# Binding a strand edge and a charged helix on protein adenylyltransferase

This site on protein adenylyltransferase posed a mixed chemical problem. An exposed strand offered backbone hydrogen bonds, while the helix beside it set nonpolar side chains among charged ones. A binder had to cover the greasy surface without stripping water from charges and leaving them unpaired.

Target sequence: MIQEFRKFVGFKVLEYFITHQSAEVHLKELSRRLKISPGSAKTYCDIFERDCILRVKRKGNLKLFTLNNDDFAVRELKKAYYATLLKELGIEKIAENCISLAIYGSFASGNFDEMSDLDILIIGEEEDVNRDLILELQEKLGREIQLTVLPYYRWEKMKKEGNKFAESVLRNYILIKGAEL

Starting minibinder sequence: HDFLADLLDFARSQGLSVIVNRRKGTINVYSGRGLRALQIYKQGDYYVVAVFKPSGKYNVIPLPIDPAEADRARRNLRIMKEKVREFNEEEAQ

A model of the two together, with the target as the first chain:
């Protein structure tokens, strides 16, 4: 799925900035890193700057491009990219017999960066969790995965009681598998 | 060097209790209030170490057994020890 998108140069440029959100790069460096022509790098960076996906910073004589993390469409692009990547990596399989499997926290809101942990809520039992696959996913993502596992009636009780954690999750989550939270 | 023994000795030094569940093949580490700080089991050539917060939220860290991976084991052990200290600090709050 993502590998097919990487065949398009514009996607390779976008992916670079989504996965290197603190990067400040000029066109020649980007061209070298992505192994694309300088003309292609210029074309897509100019398009993305025009559309407020990238910002330009000037440091001396250098024109540096960086991801515009303040833009709402950038946050949605980041969320969509990582949701698709996680699906490709098999995140659905970390809890095959769960009632619900969901992303919450900064990955659900789009406010994550390179240092952010991936927050996962599993409505189910610890026996449903494939921790070996979680180790594999952490390696492939270069990130820690933070797991909260709650049995169904504890989750339902937390919702009814207005538990602050439950309210926060319900405001913004991505359902990977199973019943809505 | 026995990195698992080192981790368990450290946990005991931090006031935690180590309980072996022979039926499930897990090692569990608890606070005096009964909250789980660690759960450990062997998977082939490494231990899977679940490291908990007092809230019950956790992540998993591998602890290699292979002597060729000793540097990775030392780094991961240091992280686990830090997480155990954090567990005790958060529980005390």
């Amino acid at each position: 799925m993502i590998q097919e998108f990487r065949k398009f140069v514009g996607f390779k440029v976008l992916e670079y900035f989504i996965t290197h959100q603190s990067a400040e790069v000029h066109l020649k460096e980007l061209s070298r890193r992505l192994k694309i022509s300088p003309g292609s790098a210029k074309t897509y960076c100019d398009i993305f700057e025009r559309d407020c996906i990238l910002r330009v910073k000037r440091k001396g004589n250098l024109k540096l491009f960086t991801l515009n993390n303040d833009d709402f469409a950038v946050r949605e692009l980041k969320k969509a990219y990582y949701a698709t990547l996680l699906k490709e990596l098999g995140i659905e399989k970390i809890a095959e017999n769960c009632i619900s499997l969901a992303i919450y926290g900064s990955f659900a809101s789009g406010n994550f960066d390179e240092m952010s942990d991936l927050d996962i809520l599993i409505i189910g039992e610890e026996e449903d969790v494939n921790r070996d696959l979680i180790l594999e996913l952490q390696e492939k993502l270069g990130r820690e995965i933070q797991l909260t596992v709650l049995p169904y009636y504890r989750w339902e009780k937390m919702k009814k009681e207005g538990n602050k954690f439950a309210e926060s999750v319900l405001r913004n989550y991505i359902l990977i598998k199973g019943a809505e939270l | 060097h026995d990195f698992l023994a080192d981790l368990l000795d450290f946990a005991r030094s931090q006031g935690l209790s180590v309980i072996v569940n022979r039926r499930k093949g897990t090692i569990n580490v608890y606070s005096g209030r009964g909250l789980r700080a660690l759960q450990i089991y062997k998977q082939g050539d490494y231990y899977v170490v679940a490291v908990f917060k007092p809230s019950g939220k956790y992540n998993v860290i591998p602890l290699p057994i292979d002597p060729a991976e000793a540097d990775r084991a030392r780094r991961n052990l240091r992280i686990m020890k830090e997480k155990v200290r954090e567990f005790n600090e958060e529980e005390a709050q």

All structures and binding effects described here were inferred by computation, not observed in experiments.

The binder presented strands 3, 4 and 5 of its sheet, with strand 5 hydrogen-bonded to the target's backbone at Leu147. Its helix 2 reached the target's Glu139 and Glu144. Each mutant was made from the running best and compared with it. The binder had 93 residues, so every residue numbered above 100 belongs to the target.

## The sheet opposite target Arg131

The first mutation was Gln39 to Glu, on binder strand 3, where the glutamine had hydrogen-bonded to target Arg131. It was predicted to improve binding and became the running best. Glu39 formed a salt bridge with the same arginine, probably adding charge attraction with almost no change in shape.

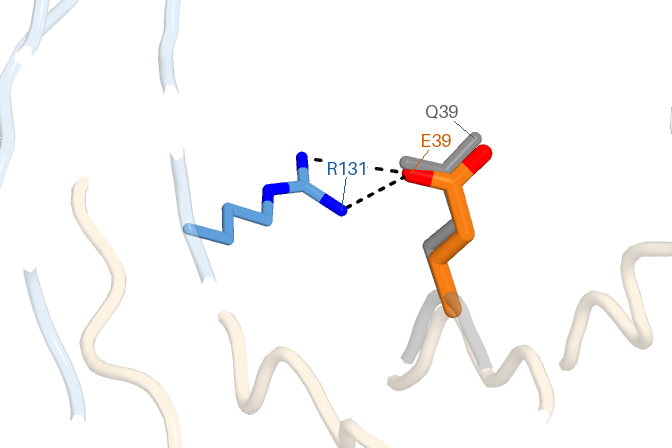
Gln39 to Glu beside target Arg131, with the old side chain gray, the new one orange and target residues blue. Here and below, any dashes link polar atoms that lie close in one sampled model; a bond that most other predictions lack is treated as absent in the text.

Val60 to Trp changed a strand 5 residue that had rested against target Arg131, Ile134 and Leu135, with its backbone hydrogen-bonded to Gln138. Computed binding went down sharply, and valine stayed. No reliable bound arrangement emerged, plausibly because the indole was too large for the space.

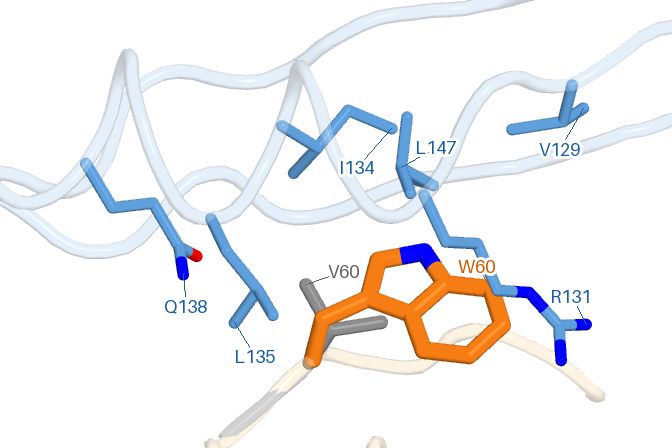
Val60 to Trp, overlaid on the earlier pose, among target Arg131, Ile134, Leu135 and Gln138.

The next mutant combined Val48 to Asn with Tyr58 to Val. On strand 4, Val48 had touched target Arg131 and Leu135. On strand 5, Tyr58 had hydrogen-bonded to Glu126 and Arg131 and paired its backbone with Leu147, lying against each. The pair was expected to reduce affinity greatly and was dropped. The complex could not be modelled with confidence. Either a polar amide in a nonpolar contact or the missing ring could have been responsible.

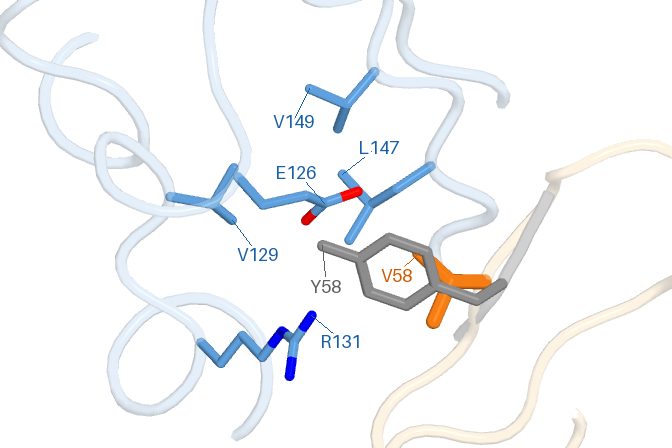
Tyr58 to Val, overlaid on the earlier pose, near target Glu126, Arg131, Leu147 and Val149.

Glu39 to His came with Lys57 to Tyr. Glu39 had paired with target Arg131, while Lys57, on strand 5, had made a salt bridge to Asp119 and lain along Gln146. This mutant was predicted to impair binding severely and was set aside. Its placement was uncertain. Both mutations removed a complementary charge, but their effects could not be separated.

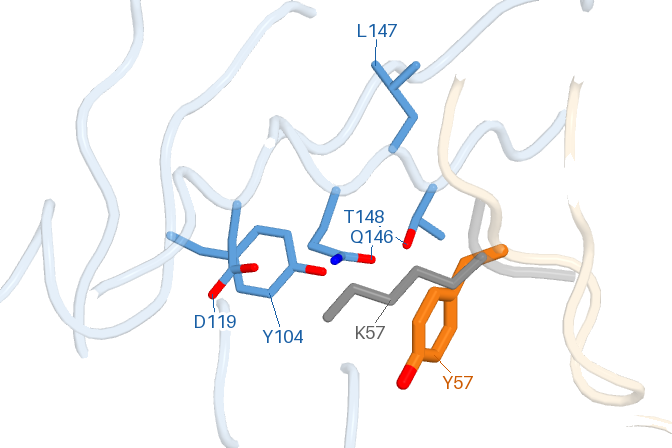
Lys57 to Tyr near target Tyr104, Asp119 and Gln146.

## Strands 4 and 5 along the target helix

Pro62 to Ser altered a strand 5 residue that had leaned on target Leu135. Computed binding went up, and serine was carried forward. Ser62 still touched Leu135, while binder Tyr46 lost its contact with that leucine, so the contacts did not explain the gain. Serine may simply have suited the strand's backbone better.

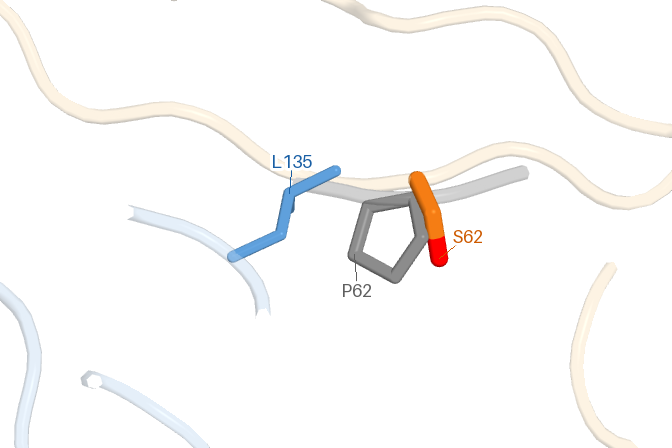
Pro62 to Ser beside target Leu135.

Ala50 to Arg lengthened a strand 4 side chain that had only grazed target Arg131. The mutation was expected to hurt and was not kept. Arg50 formed a salt bridge with target Glu126 but also pressed its positive charge close to Arg131. Binder Tyr41 gained contact with Arg131, while Val48, Tyr58 and Asn59 each lost some packing. Repulsion and disturbed neighbours probably outweighed the new bridge.

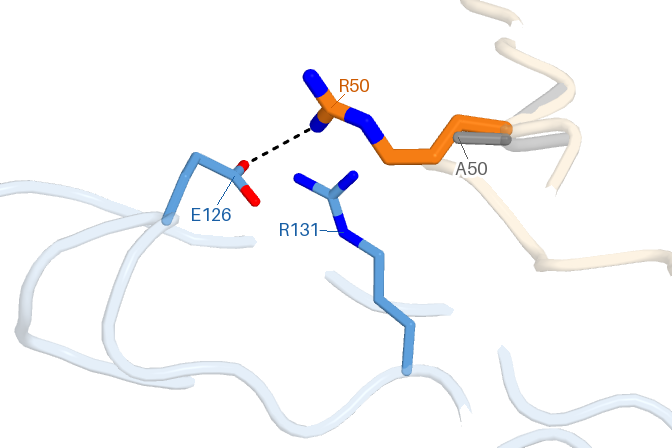
Ala50 to Arg with target Glu126 and Arg131.

Ile61 to Val trimmed a strand 5 residue in marginal contact with target Leu135. Computed binding was essentially unchanged, and the running best kept isoleucine. Valine was equally peripheral, which likely explained the indifference. Elsewhere, binder Tyr46 regained Leu135 and Asn59 lost its packing against Gln146.

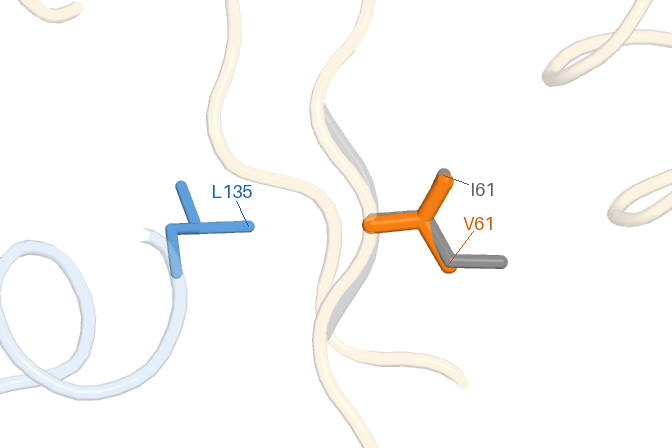
Ile61 to Val near target Leu135.

One mutant carried Tyr46 to Asn, Lys53 to His, Ser62 to Trp and Arg72 to Ser. Tyr46, on strand 4, had hydrogen-bonded to target Asp132, and Ser62 had touched Leu135. Lys53 on strand 4 and Arg72 on helix 2 had only brushed Gln146 and Glu139, respectively. The set was expected to reduce affinity greatly and was discarded. No dependable complex was obtained. Crowding at 62 and loss of the tyrosine's hydrogen bond were plausible causes, though neither was isolated.

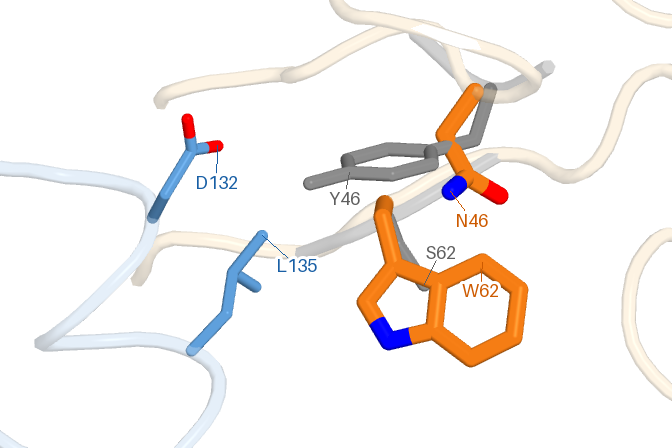
Ser62 to Trp and Tyr46 to Asn, overlaid on the earlier pose, with target Asp132 and Leu135.

## The paired strand edges

Lys57 to Asn, Tyr58 to His, Val60 to Ser and Lys83 to Tyr were tried together. Lys57 had paired with target Asp119, and Lys83, on helix 2, with Glu144. Tyr58 had hydrogen-bonded to Glu126 and covered Arg131, Leu147 and Val149, and Val60 had sat against the target helix. Computed binding fell steeply, leaving the running best as it was. The binder found no convincing position, perhaps because charge pairing and nonpolar packing were disrupted at once.

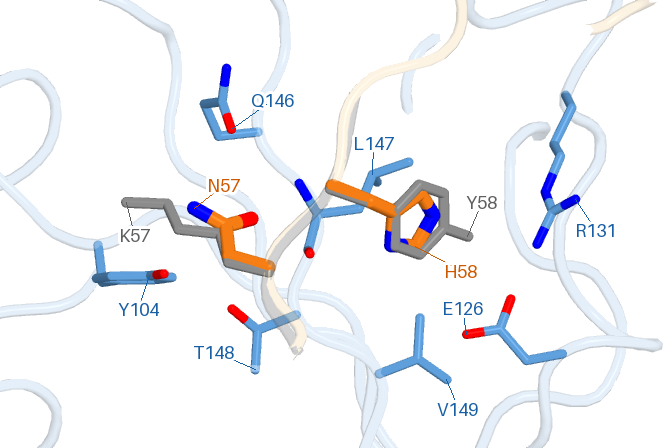
Tyr58 to His and Lys57 to Asn, overlaid on the earlier pose, near target Glu126, Arg131, Gln146 and Leu147.

Tyr58 to His was then made alone, replacing the ring that had spanned target Glu126, Arg131, Leu147 and Val149. It was predicted to impair binding severely, and tyrosine stayed. Again there was no trustworthy bound model. Histidine, like valine earlier, was probably too short to reach Glu126 while covering the nonpolar strand residues. This mutation could have sufficed to explain the previous result, although that did not clear its companions.

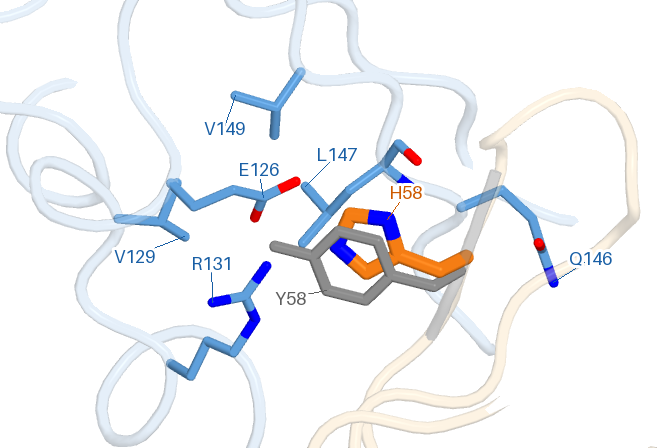
Tyr58 to His among target Glu126, Arg131, Leu147 and Val149.

## Around target Asp132 and Arg131

Gln43 to Arg was paired with Glu82 to Arg. Gln43, in a binder loop, had rested on target Asp132, whereas Glu82, on helix 2, had made no lasting contact. The mutant was expected to enhance affinity, and both mutations entered the running best. Arg43 formed a salt bridge with Asp132, the likelier source of the gain since Arg82 stayed free, but neither was tested alone. Binder Asn59 gained a hydrogen bond to Glu144. Lys57 exchanged its Asp119 bridge for contact with Phe165, suggesting that this bridge was dispensable.

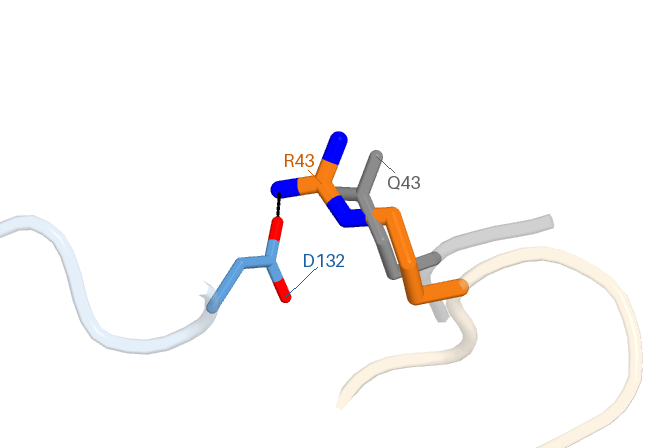
Gln43 to Arg beside target Asp132.

Glu39 to Arg and Tyr46 to Val replaced a salt-bridge partner of target Arg131 and a hydrogen-bond partner of Asp132. Together they were expected to hurt badly, and neither was retained. The model gave no reliable contacts to inspect. An arginine facing Arg131 would presumably have turned attraction into repulsion, and valine had no hydroxyl to offer Asp132.

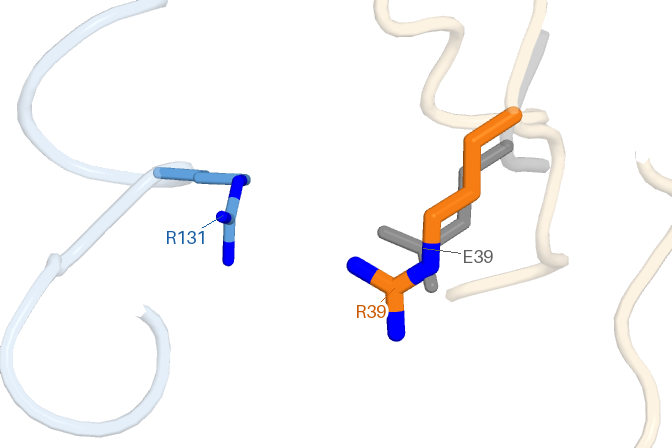
Glu39 to Arg beside target Arg131.

Ala50 to Val returned to the strand 4 alanine that had scarcely reached target Arg131. Computed binding went up, and valine was adopted. Val50 now lay against Arg131, binder Tyr41 hydrogen-bonded to it, and Tyr46 met Leu135 again. Val48 and Tyr58 drew away from Arg131, and Val48 from Leu135 too. Set beside the arginine mutant, this suggested that position 50 favored modest, uncharged bulk.

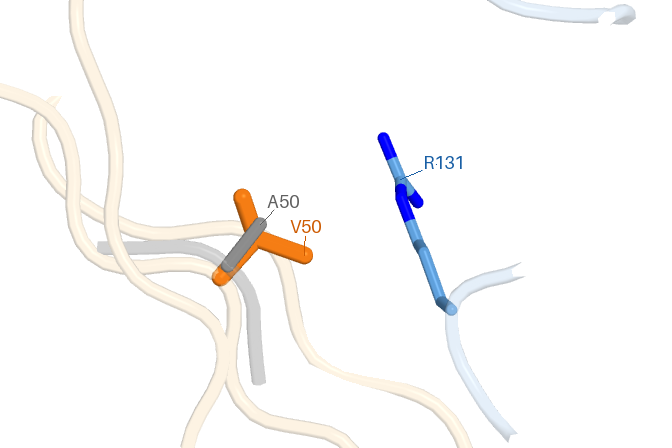
Ala50 to Val beside target Arg131.

## The sheet face and its surroundings

Val50 to Pro accompanied Lys57 to Leu. The valine had touched target Arg131, and the lysine Gln146 and Phe165. The combination was expected to reduce affinity greatly and was rejected. Pro50 still met Arg131, but Leu57 kept only Gln146. Binder Tyr41 lost its hydrogen bond to Arg131, as did Asn59 to Asp117 and Gln146, although Val48 regained Leu135 and Lys53 bonded to Gln146. Proline, lacking a backbone NH, may have distorted the sheet, and leucine may have lacked lysine's reach.

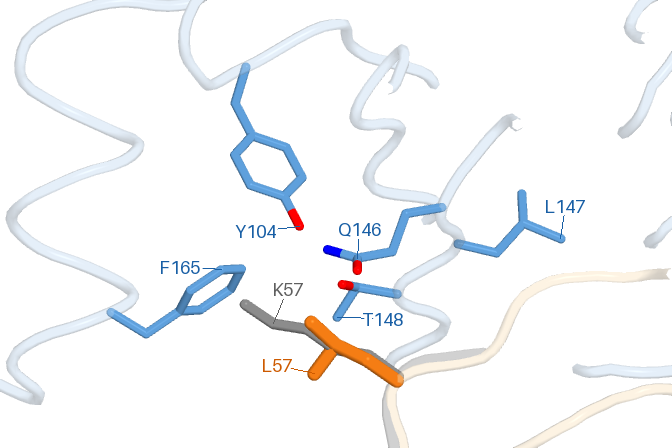
Lys57 to Leu near target Tyr104, Gln146 and Phe165.

Another mutant joined Tyr46 to Lys, Val60 to Met, Ile61 to Asn and Ile79 to Glu. Tyr46 had engaged target Asp132 and Leu135, and Val60 had met Arg131, Ile134 and Leu135. Ile61 had skimmed Leu135 and Glu144, and Ile79, on helix 2, Glu144. Computed binding went down, so the running best stood. Met60 preserved valine's contacts, but Lys46 lost the bond to Asp132, Asn61 stayed peripheral, and Glu79 put a negative charge near Glu144. Binder Asn59 also lost hydrogen bonds, and Lys57 swung from Phe165 back to Asp119. Repulsion and lost polar contacts probably shared the blame.

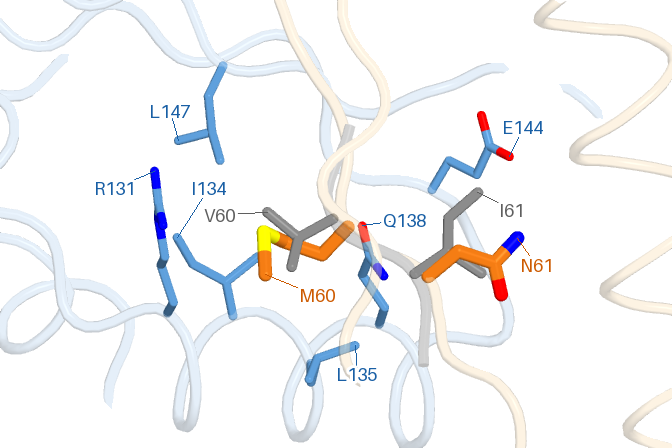
Val60 to Met and Ile61 to Asn near target Arg131, Ile134, Leu135 and Glu144.

Ser17 to Arg changed a strand 1 residue with no persistent target contact. It was predicted to leave binding about the same and was not carried forward. The arginine found no partner either, presumably being too far away.

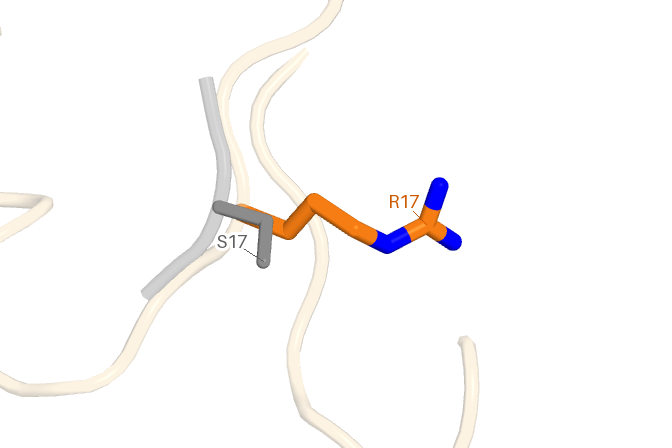
Ser17 to Arg, with no target residue close enough to draw.

Arg36 to Leu removed a charge from a binder loop position that had not engaged the target. Computed binding held roughly level, and arginine remained. Leucine also stayed clear, consistent with a position outside the interface.

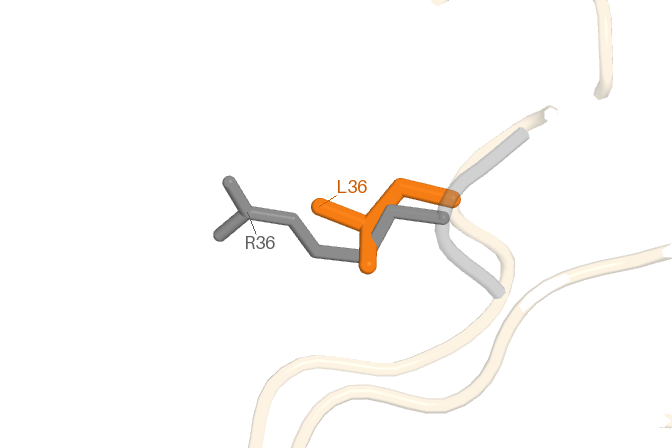
Arg36 to Leu, with no target residue near enough to appear.

Asn21 to Asp, Val48 to Leu, Lys53 to Arg and Arg72 to Lys were made together. Asn21, on strand 1, had had no stable partner. Val48 by now only grazed target Leu135, Lys53 brushed Gln146, and Arg72 formed a salt bridge with Glu139. The mutant was predicted to improve binding and became the running best. Leu48 reached Arg131, Asp132 and Leu135, while the other new residues behaved like their predecessors. Better filling by leucine was the most plausible explanation, though no mutant isolated it.

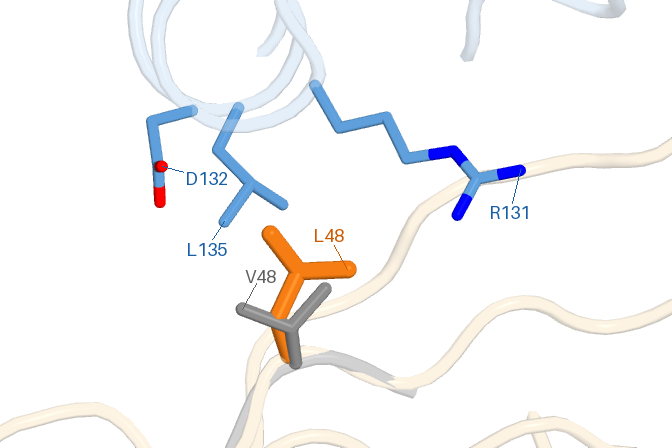
Val48 to Leu near target Arg131, Asp132 and Leu135.

## What the target wants from a binder

That mutant was the best design overall and was predicted to bind far better than the start. It carried Asn21 to Asp, Gln39 to Glu, Gln43 to Arg, Val48 to Leu, Ala50 to Val, Lys53 to Arg, Pro62 to Ser, Arg72 to Lys and Glu82 to Arg.

Final sequence: HDFLADLLDFARSQGLSVIVDRRKGTINVYSGRGLRALEIYKRGDYYLVVVFRPSGKYNVISLPIDPAEADKARRNLRIMKRKVREFNEEEAQ

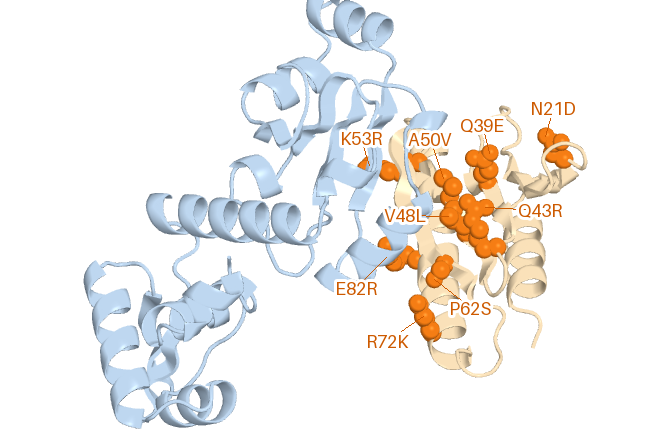
The whole final complex, with the target pale blue, the binder pale orange and side chains that differ from the start as orange spheres.

The predictions favored a binder that treated target Arg131 as both a charge and a surface to pack against. That meant an acid at binder position 39, a hydrogen-bonding tyrosine at 41, and aliphatic side chains of fitting size at Leu48, Val50 and Val60, with Leu48 and Val60 also covering Leu135. Target Asp132 was best served by arginine at 43 and tyrosine at 46, and serine was preferred to proline at 62.

Along the target strand, the models favored tyrosine at 58, where even histidine was a poor substitute. The best design also kept Lys57 against Gln146 and Phe165, Asn59 as a hydrogen-bond partner, and positive side chains at 72 and 83 opposite Glu139 and Glu144.

The predictions argued against tryptophan at 60, a shorter side chain at 58 and positive charge beside Arg131. On the weaker evidence of combined mutations, they also disfavored proline at 50, bulk at 62, loss of Tyr46 and an acid near Glu144. Single changes away from the interface made little computed difference.